# Antibody swaps against an ABC transporter domain-containing protein

Target, an ABC transporter domain-containing protein from bacteria: MGLLLEGPAFLADRSGRDNLRLLASIKGLANEDDCLAALRDVGLDPDDRRPYRKYSLGMKQRLGIAGALFERPSLLLLDEPTNALDADGVEMLKRLVRREQRRGATIVLACHAADILRELSHEVYHIAEGRIDGHEELRQP

Starting antibody Fv, with heavy (HC) and light (LC) chains each numbered sequentially: VH: QVQLQQSGAELVKPGASVKLSCKASGYPFTIYSMQWVKQRPGQGLEWIGEIYPIVDDTNYNQKFKGKATLTVDTSSSTAYMQLSSLTSEDSAVYYCANGNAGFNYWGQGTTLTVSS VL: DVVMTQTPLSLPVSLGDQASISCRSSQSIQESNGFSLLHWYLQKPGQSPKLLIYKVSNRASGVPDRFSGSGSGTDFTLKISRVEAEDLGVYFCSQITEESTTFGGGTKLEIK

Folding the sequences together gives this model.
Amino acid sequence: MGLLLEGPAFLADRSGRDNLRLLASIKGLANEDDCLAALRDVGLDPDDRRPYRKYSLGMKQRLGIAGALFERPSLLLLDEPTNALDADGVEMLKRLVRREQRRGATIVLACHAADILRELSHEVYHIAEGRIDGHEELRQP
Amino acid sequence: QVQLQQSGAELVKPGASVKLSCKASGYPFTIYSMQWVKQRPGQGLEWIGEIYPIVDDTNYNQKFKGKATLTVDTSSSTAYMQLSSLTSEDSAVYYCANGNAGFNYWGQGTTLTVSS
Amino acid sequence: DVVMTQTPLSLPVSLGDQASISCRSSQSIQESNGFSLLHWYLQKPGQSPKLLIYKVSNRASGVPDRFSGSGSGTDFTLKISRVEAEDLGVYFCSQITEESTTFGGGTKLEIK
Repeated sequence: MGLLLEGPAFLADRSGRDNLRLLASIKGLANEDDCLAALRDVGLDPDDRRPYRKYSLGMKQRLGIAGALFERPSLLLLDEPTNALDADGVEMLKRLVRREQRRGATIVLACHAADILRELSHEVYHIAEGRIDGHEELRQP
Repeated sequence: QVQLQQSGAELVKPGASVKLSCKASGYPFTIYSMQWVKQRPGQGLEWIGEIYPIVDDTNYNQKFKGKATLTVDTSSSTAYMQLSSLTSEDSAVYYCANGNAGFNYWGQGTTLTVSS
Repeated sequence: DVVMTQTPLSLPVSLGDQASISCRSSQSIQESNGFSLLHWYLQKPGQSPKLLIYKVSNRASGVPDRFSGSGSGTDFTLKISRVEAEDLGVYFCSQITEESTTFGGGTKLEIK
């Protein structure tokens, strides 16, 4: 599962690249080239040595998107993914969402309204858990 | 079980427009893009374009820009393709298709005949 | 645009023969996430196409193991180890990238 949630999820004193390397080392699902490609995909410079705490809100959001995608998960939950993005960033996000759907990922885009998130997630949650108990449908509240 | 049910055959005159439909059922509508494919009799498959309901975005084969317009109505889980300024070259079977990695699911096809 | 070239255009076989169909792209179809979205379809007369192989080598649900896909770069192959009567029809490869989807011209698998 790849997650983009509100708030920082990265080490403040490490660069974006070093943060992705650390995440990759935990699961072993991505290599160095995957980290570099993900940074370029979100429009961040892989050689930028600035620590995460120096990133603008837009740069932090772009790194969050990269971190959600770069391990090629089968399920993506992206909470308010356009937050802090300018028009070019929104277009980048749409392009990446299309790419991930093409490769077969299931994507949930959460928006501000909790009702919309709940409605969408009962179907997606059932699909994502299909390998555990995947023939039972979630009940709606 | 995913199903794509396309609208019935159309007989139209040159210069007219037509709107074909593809009603989806059995899955949450936004988890797949919707693809449109043209096949003239005895010929191969030609991709027209795609619509991604999840981000409300379309992508067209350059050959079909200005010819085809793709839309969706999420409330009815229905995709539409409008073809404009019809000529005999537009006579074909048109498919909608979708799926998880590749086109797992195809509609039955809609035959369009453009005849004077 | 990426051009997909299939060979042969017609492949006459006897039942039980091995069949091999080639699909070549005019350029690399690998996207930045590392995937090559190369798929194979079978269309029988009067029917919609059916997905056989996705992402180069993965069989779709219900597809017999006599079908296999392989390839890398620009060269891809579909093999049928022992052709059965239900395998006859037209085979298409396809590629999907950010820019477009393109089909090969088709290969008709038919009885000699």

All structures and binding effects here are inferred by computation rather than measured.

## Trial 1

HC Y52, in CDR-H2, rests against target R98 and Q101. Is predicted binding enhanced by HC Y52→F?

Result: Yes, enhanced. This variant becomes the parent, the best design so far and the basis for further swaps. The ring now lies against target R98 and R102, and R102 trades its salt bridge with LC E31 for one with HC E50. Removing the hydroxyl may favor this rearrangement.

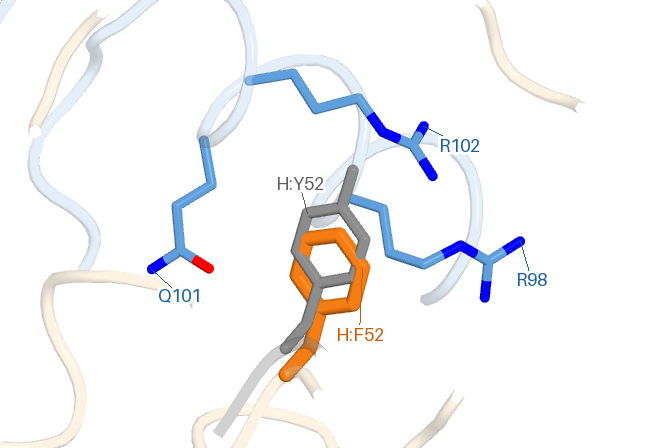
HC Y52→F, with the old side chain gray, the new one orange, and target R98, Q101 and R102 blue. Here and below, any dashes link polar atoms that lie close in one sampled model; the text counts only contacts that most of the models share.

## Trial 2

HC F52 contacts target R98 and R102, HC A101 grazes target R102 through G104, and LC N33 meets target R99. Does HC F52→T/HC A101→F/LC N33→W strengthen the modelled hold?

Result: No, predicted binding gets far weaker, and the parent stays. No reliable pose emerges. Losing a ring or adding bulk could be responsible, but these effects cannot be separated.

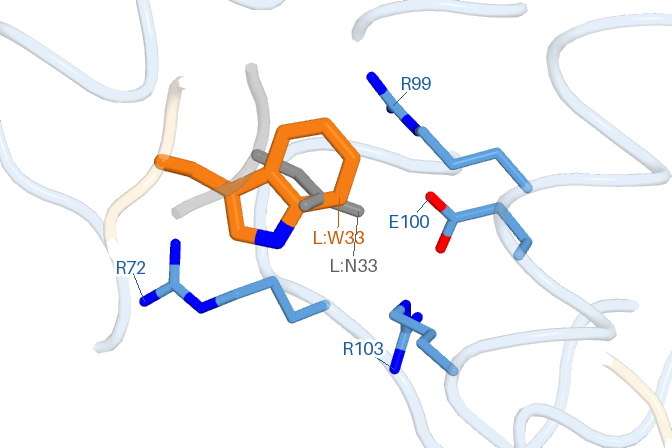
LC N33→W, overlaid on the parent's pose, with target R72, R99, E100 and R103.

## Trial 3

HC E50, in CDR-H2, forms a salt bridge with target R102. Up, down or flat: predicted binding after HC E50→D?

Result: Sharply down, so E50 stays. The binder's placement becomes uncertain. Aspartate keeps the charge but may be too short to reach the arginine.

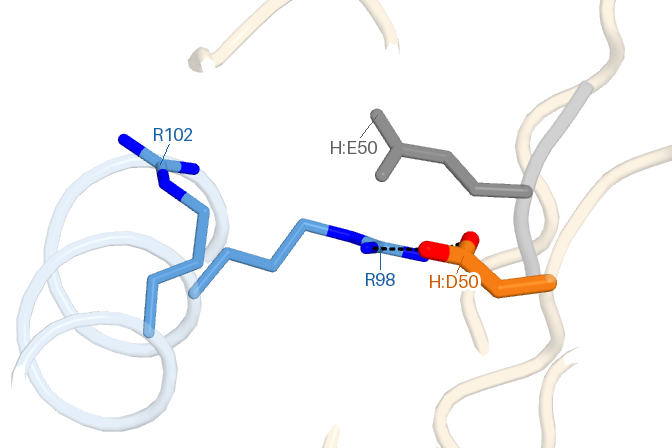
HC E50→D with target R98 and R102.

## Trial 4

HC V55, in CDR-H2, sits against K94 and V97 on a target helix. Would HC V55→Q strengthen the computed grip?

Result: No, it greatly weakens the computed grip and is dropped. There is no dependable pose to inspect, but a longer, polar side chain probably suits neither the target's valine nor its lysine's hydrocarbon stem.

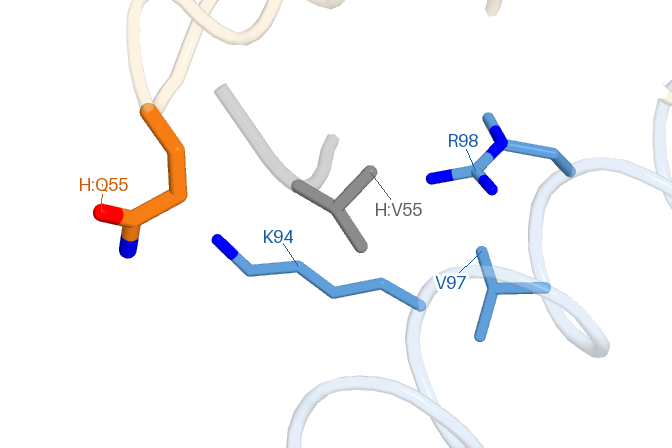
HC V55→Q, overlaid on the parent's pose, with target K94, V97 and R98.

## Trial 5

HC D57, also in CDR-H2, makes a salt bridge with target R98. Is the HC D57→L version predicted to bind better than the parent?

Result: No, it is predicted to be a much poorer binder, so D57 stays. Its position on the target is unresolved. Leucine cannot pair with the arginine's charge, which likely explains the loss.

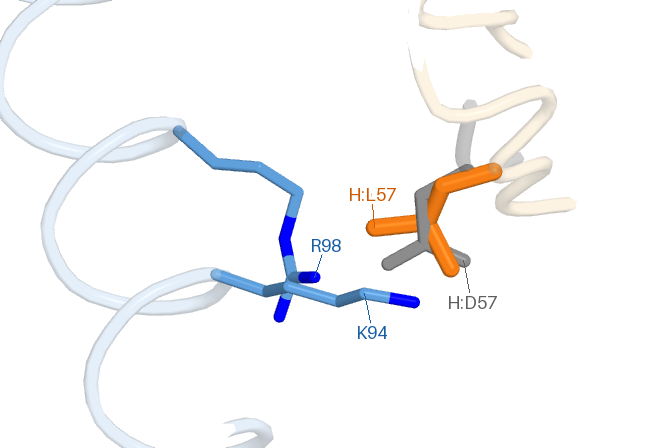
HC D57→L, overlaid on the parent's pose, with target K94 and R98.

## Trial 6

LC E98, in CDR-L3, lies against target R95. Is modelled binding enhanced by LC E98→F?

Result: No, diminished, and the parent stands. The ring finds no lasting contact, and the binder shifts, letting LC E99 form salt bridges with target R98 and R102. These apparently do not make up for losing an acidic neighbor of target R95.

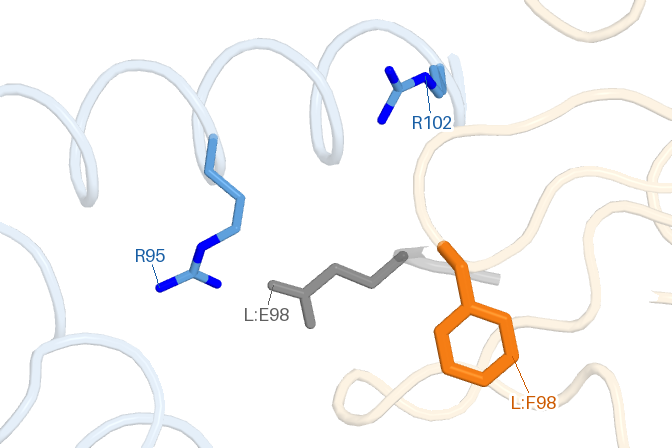
LC E98→F with target R95 and R102.

## Trial 7

HC Y32 brushes target Q101, HC F52 contacts target R98 and R102, and HC P53 has no consistent target partner. Does HC Y32→H/HC F52→Y/HC P53→I strengthen the predicted hold?

Result: No, predicted binding stays roughly where it was, and the parent is retained. HC H32 and I53 contact the target as little as their predecessors. HC Y52 hydrogen-bonds to target R102, whose salt bridge returns from HC E50 to LC E31. Since tyrosine alone fares worse than phenylalanine here, the accompanying swaps may compensate.

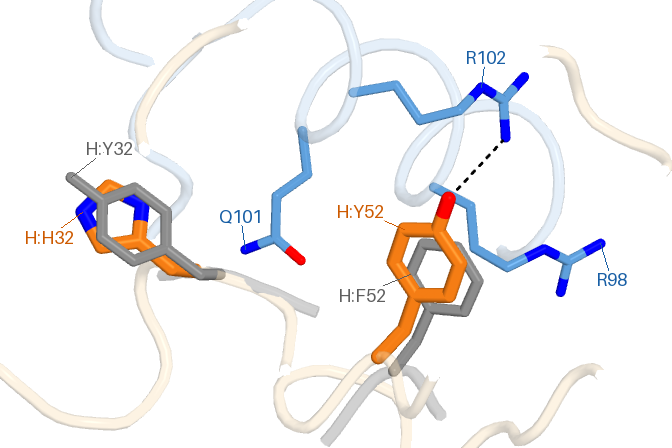
HC F52→Y and HC Y32→H with target R98, Q101 and R102.

## Trial 8

LC T97, in CDR-L3, only skims target R102. Up, down or flat: computed binding after LC T97→D?

Result: Down, so the swap is discarded. The aspartate gains a backbone hydrogen bond to target R102, but the binder moves, and LC S32 and N33 lose contacts with target R99. The added charge may disturb how the light-chain loops sit.

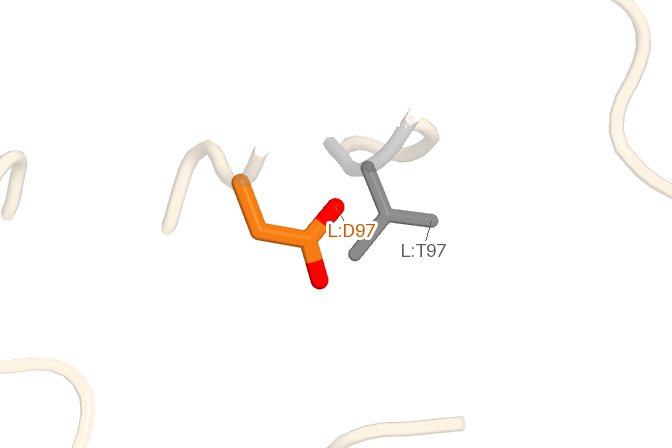
LC T97→D, with no target residue near enough to draw.

## Trial 9

HC V55 still leans on target K94 and V97. Would HC V55→P strengthen the modelled grip?

Result: No, the modelled grip is far weaker, and valine stays. No trustworthy pose is found. Proline is nonpolar, but its constrained backbone may distort CDR-H2. Together with the glutamine result, this suggests that both shape and hydrophobicity matter here.

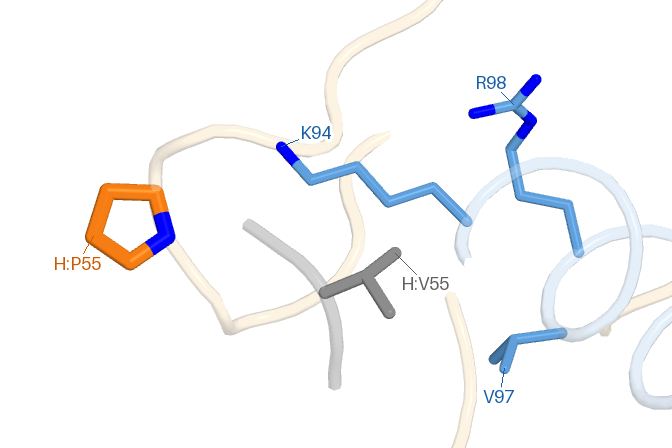
HC V55→P, overlaid on the parent's pose, with target K94, V97 and R98.

## Trial 10

HC I31, in CDR-H1, touches target T106 and hydrogen-bonds through its backbone to target Q101. Is the HC I31→V version expected to bind better than the parent?

Result: No, they are on par, and I31 stays. Both contacts survive a shift in pose. The hydrogen bond needs only the backbone, and the extra methyl group appears dispensable.

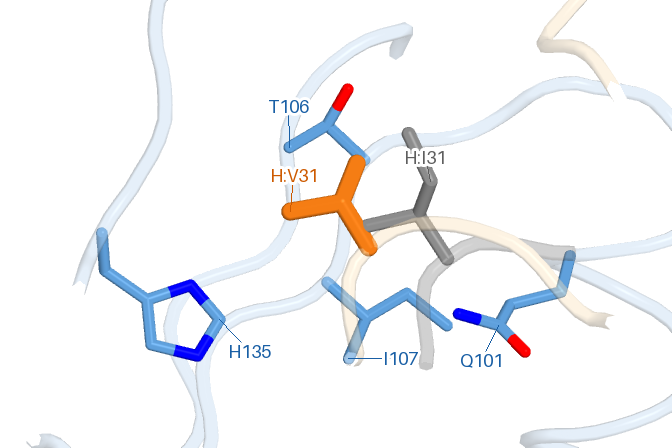
HC I31→V with target Q101, T106, I107 and H135.

## Trial 11

LC N33, in CDR-L1, contacts target R99, while HC Y32 and LC T97 graze target Q101 and R102 respectively. Is predicted binding enhanced by HC Y32→H/LC N33→Y/LC T97→N?

Result: Yes, enhanced, and all three swaps enter the parent. LC Y33 spreads across target D34, A37 and R72, hydrogen-bonding to target D41 and the backbone of target A38. LC S32 loses its hydrogen bond to target R99, and HC H32 and LC N97 remain marginal contacts. The tyrosine's reach is a plausible contributor, but no swap is isolated here.

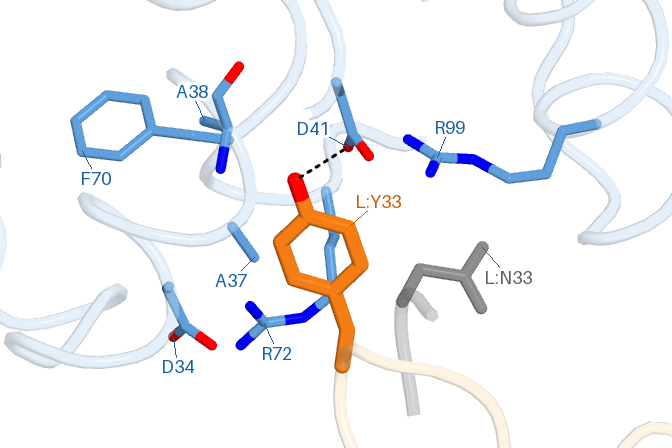
LC N33→Y with target D34, A37, A38, D41, F70, R72 and R99.

## Trial 12

LC L37, in CDR-L1, presses against target R102. Does LC L37→D strengthen the computed hold?

Result: No, computed binding gets much weaker, so leucine stays. The complex cannot be placed reliably. Although aspartate complements arginine's charge, this spot probably needs nonpolar packing, and burying a carboxylate is costly.

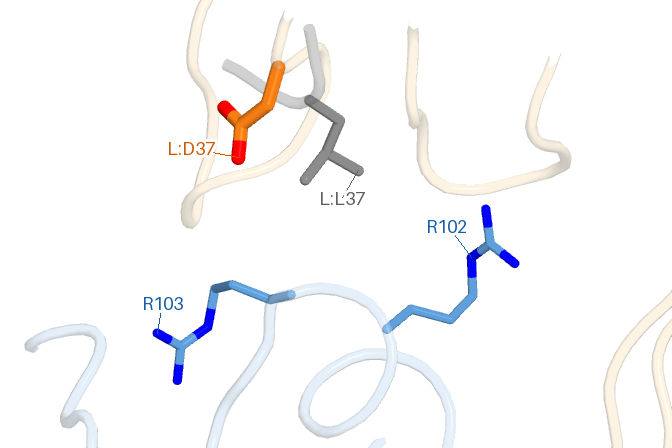
LC L37→D with target R102 and R103.

## Trial 13

LC F35, in CDR-L1, rests on target R72 and R103. Up, down or flat: predicted binding after LC F35→Y?

Result: Up, and this variant becomes the parent. Tyrosine touches the same arginines, so the contacts do not explain the gain. Its hydroxyl may simply suit these polar surroundings.

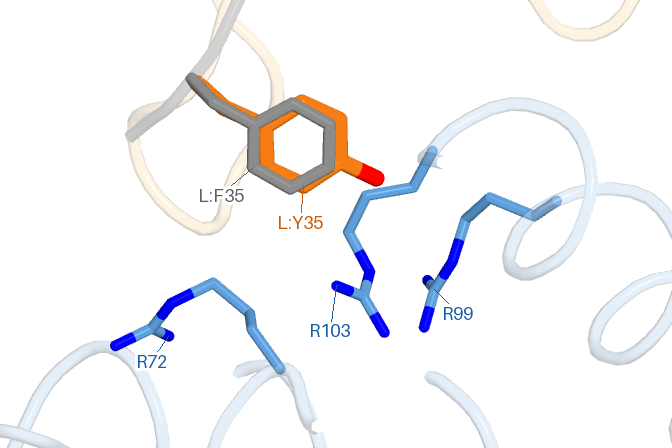
LC F35→Y, with the earlier binder overlaid on the variant's pose, beside target R72, R99 and R103.

## Trial 14

HC N59 brushes target R102, and LC I96 lies against it. LC Y33 spans a patch including target D34, F70 and R72, with hydrogen bonds to target A38 and D41. Would HC N59→I/LC Y33→F/LC I96→K strengthen the predicted grip?

Result: No, it greatly weakens the predicted grip, and none of the swaps is kept. In a shifted pose, LC F33 retains only target D34. HC I59 meets target R98 and R102, while HC I54, HC D57 and LC L37 lose packing contacts. The missing hydroxyl could matter, as could repulsion where LC K96 touches target R102, but their effects are entangled.

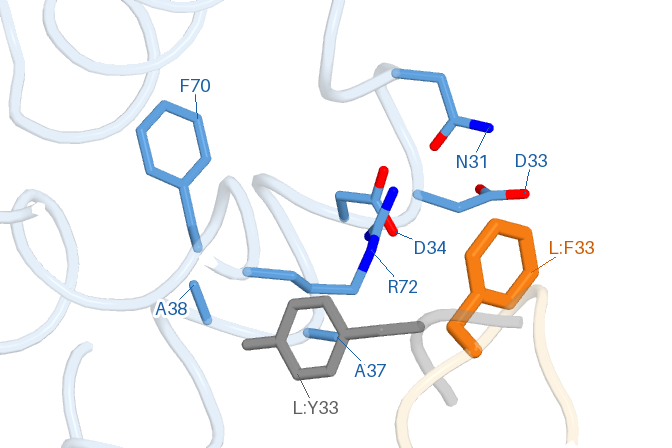
LC Y33→F with target N31, D33, D34, A37, A38, F70 and R72.

## Trial 15

HC S33, in CDR-H1, lightly touches target Q101. Is the HC S33→R version predicted to bind better than the parent?

Result: No, it is predicted to be far poorer, so serine stays. No convincing pose emerges. Arginine may crowd this position and repel nearby target R98.

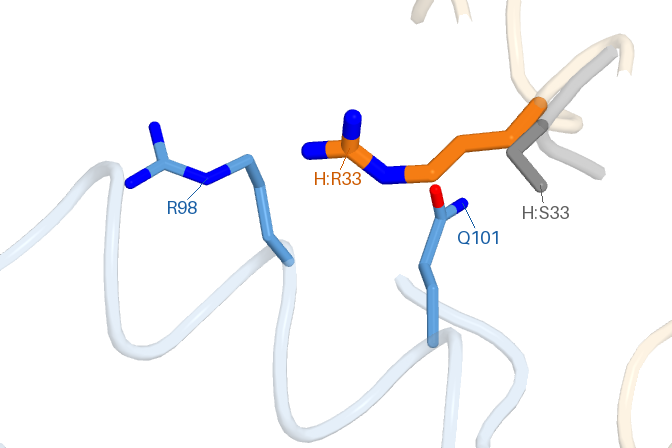
HC S33→R, overlaid on the parent's pose, with target R98 and Q101.

## The final design

The best design comes from trial 13 and carries HC Y32→H/HC Y52→F/LC N33→Y/LC F35→Y/LC T97→N. It is predicted to bind far better than the starting antibody, with a confidently modelled interface.

Final sequence: VH: QVQLQQSGAELVKPGASVKLSCKASGYPFTIHSMQWVKQRPGQGLEWIGEIFPIVDDTNYNQKFKGKATLTVDTSSSTAYMQLSSLTSEDSAVYYCANGNAGFNYWGQGTTLTVSS VL: DVVMTQTPLSLPVSLGDQASISCRSSQSIQESYGYSLLHWYLQKPGQSPKLLIYKVSNRASGVPDRFSGSGSGTDFTLKISRVEAEDLGVYFCSQINEESTTFGGGTKLEIK

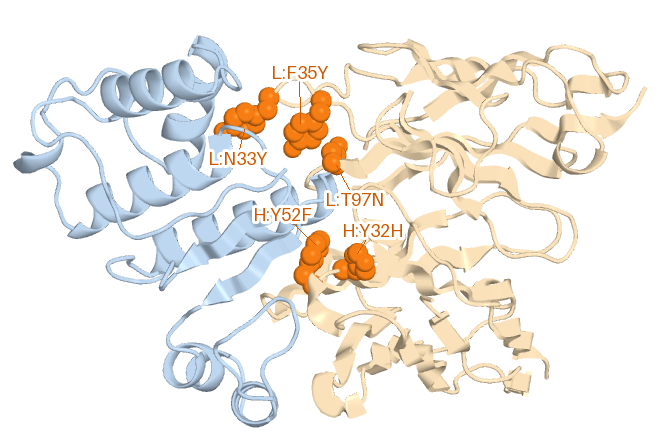
The final complex, with the target pale blue, the binder pale orange, and side chains that differ from the start as orange spheres.

## What this target wants

The predictions favor precisely placed acids along the target's arginine-rich helix: LC E98 for R95, HC D57 for R98, and the longer reach of glutamate at HC 50 for R102. They also favor nonpolar packing around target R102 from HC F52, LC L37 and LC I96, and branched hydrophobic residues at HC 54 and 55 against target V97. The backbones of HC T30 and I31 engage target Q101.

In CDR-L1, the predictions favor tyrosine at LC 35, against target R72 and R103. The favored design also has tyrosine at LC 33, reaching target A38 and D41, though that swap is never tested alone.

They disfavor removing or shortening the paired acids, putting glutamine or proline at HC 55, and placing a bulky positive residue at HC 33. Extra negative charge is no shortcut either: aspartate at LC 37 or LC 97 lowers predicted binding despite the neighboring target arginine.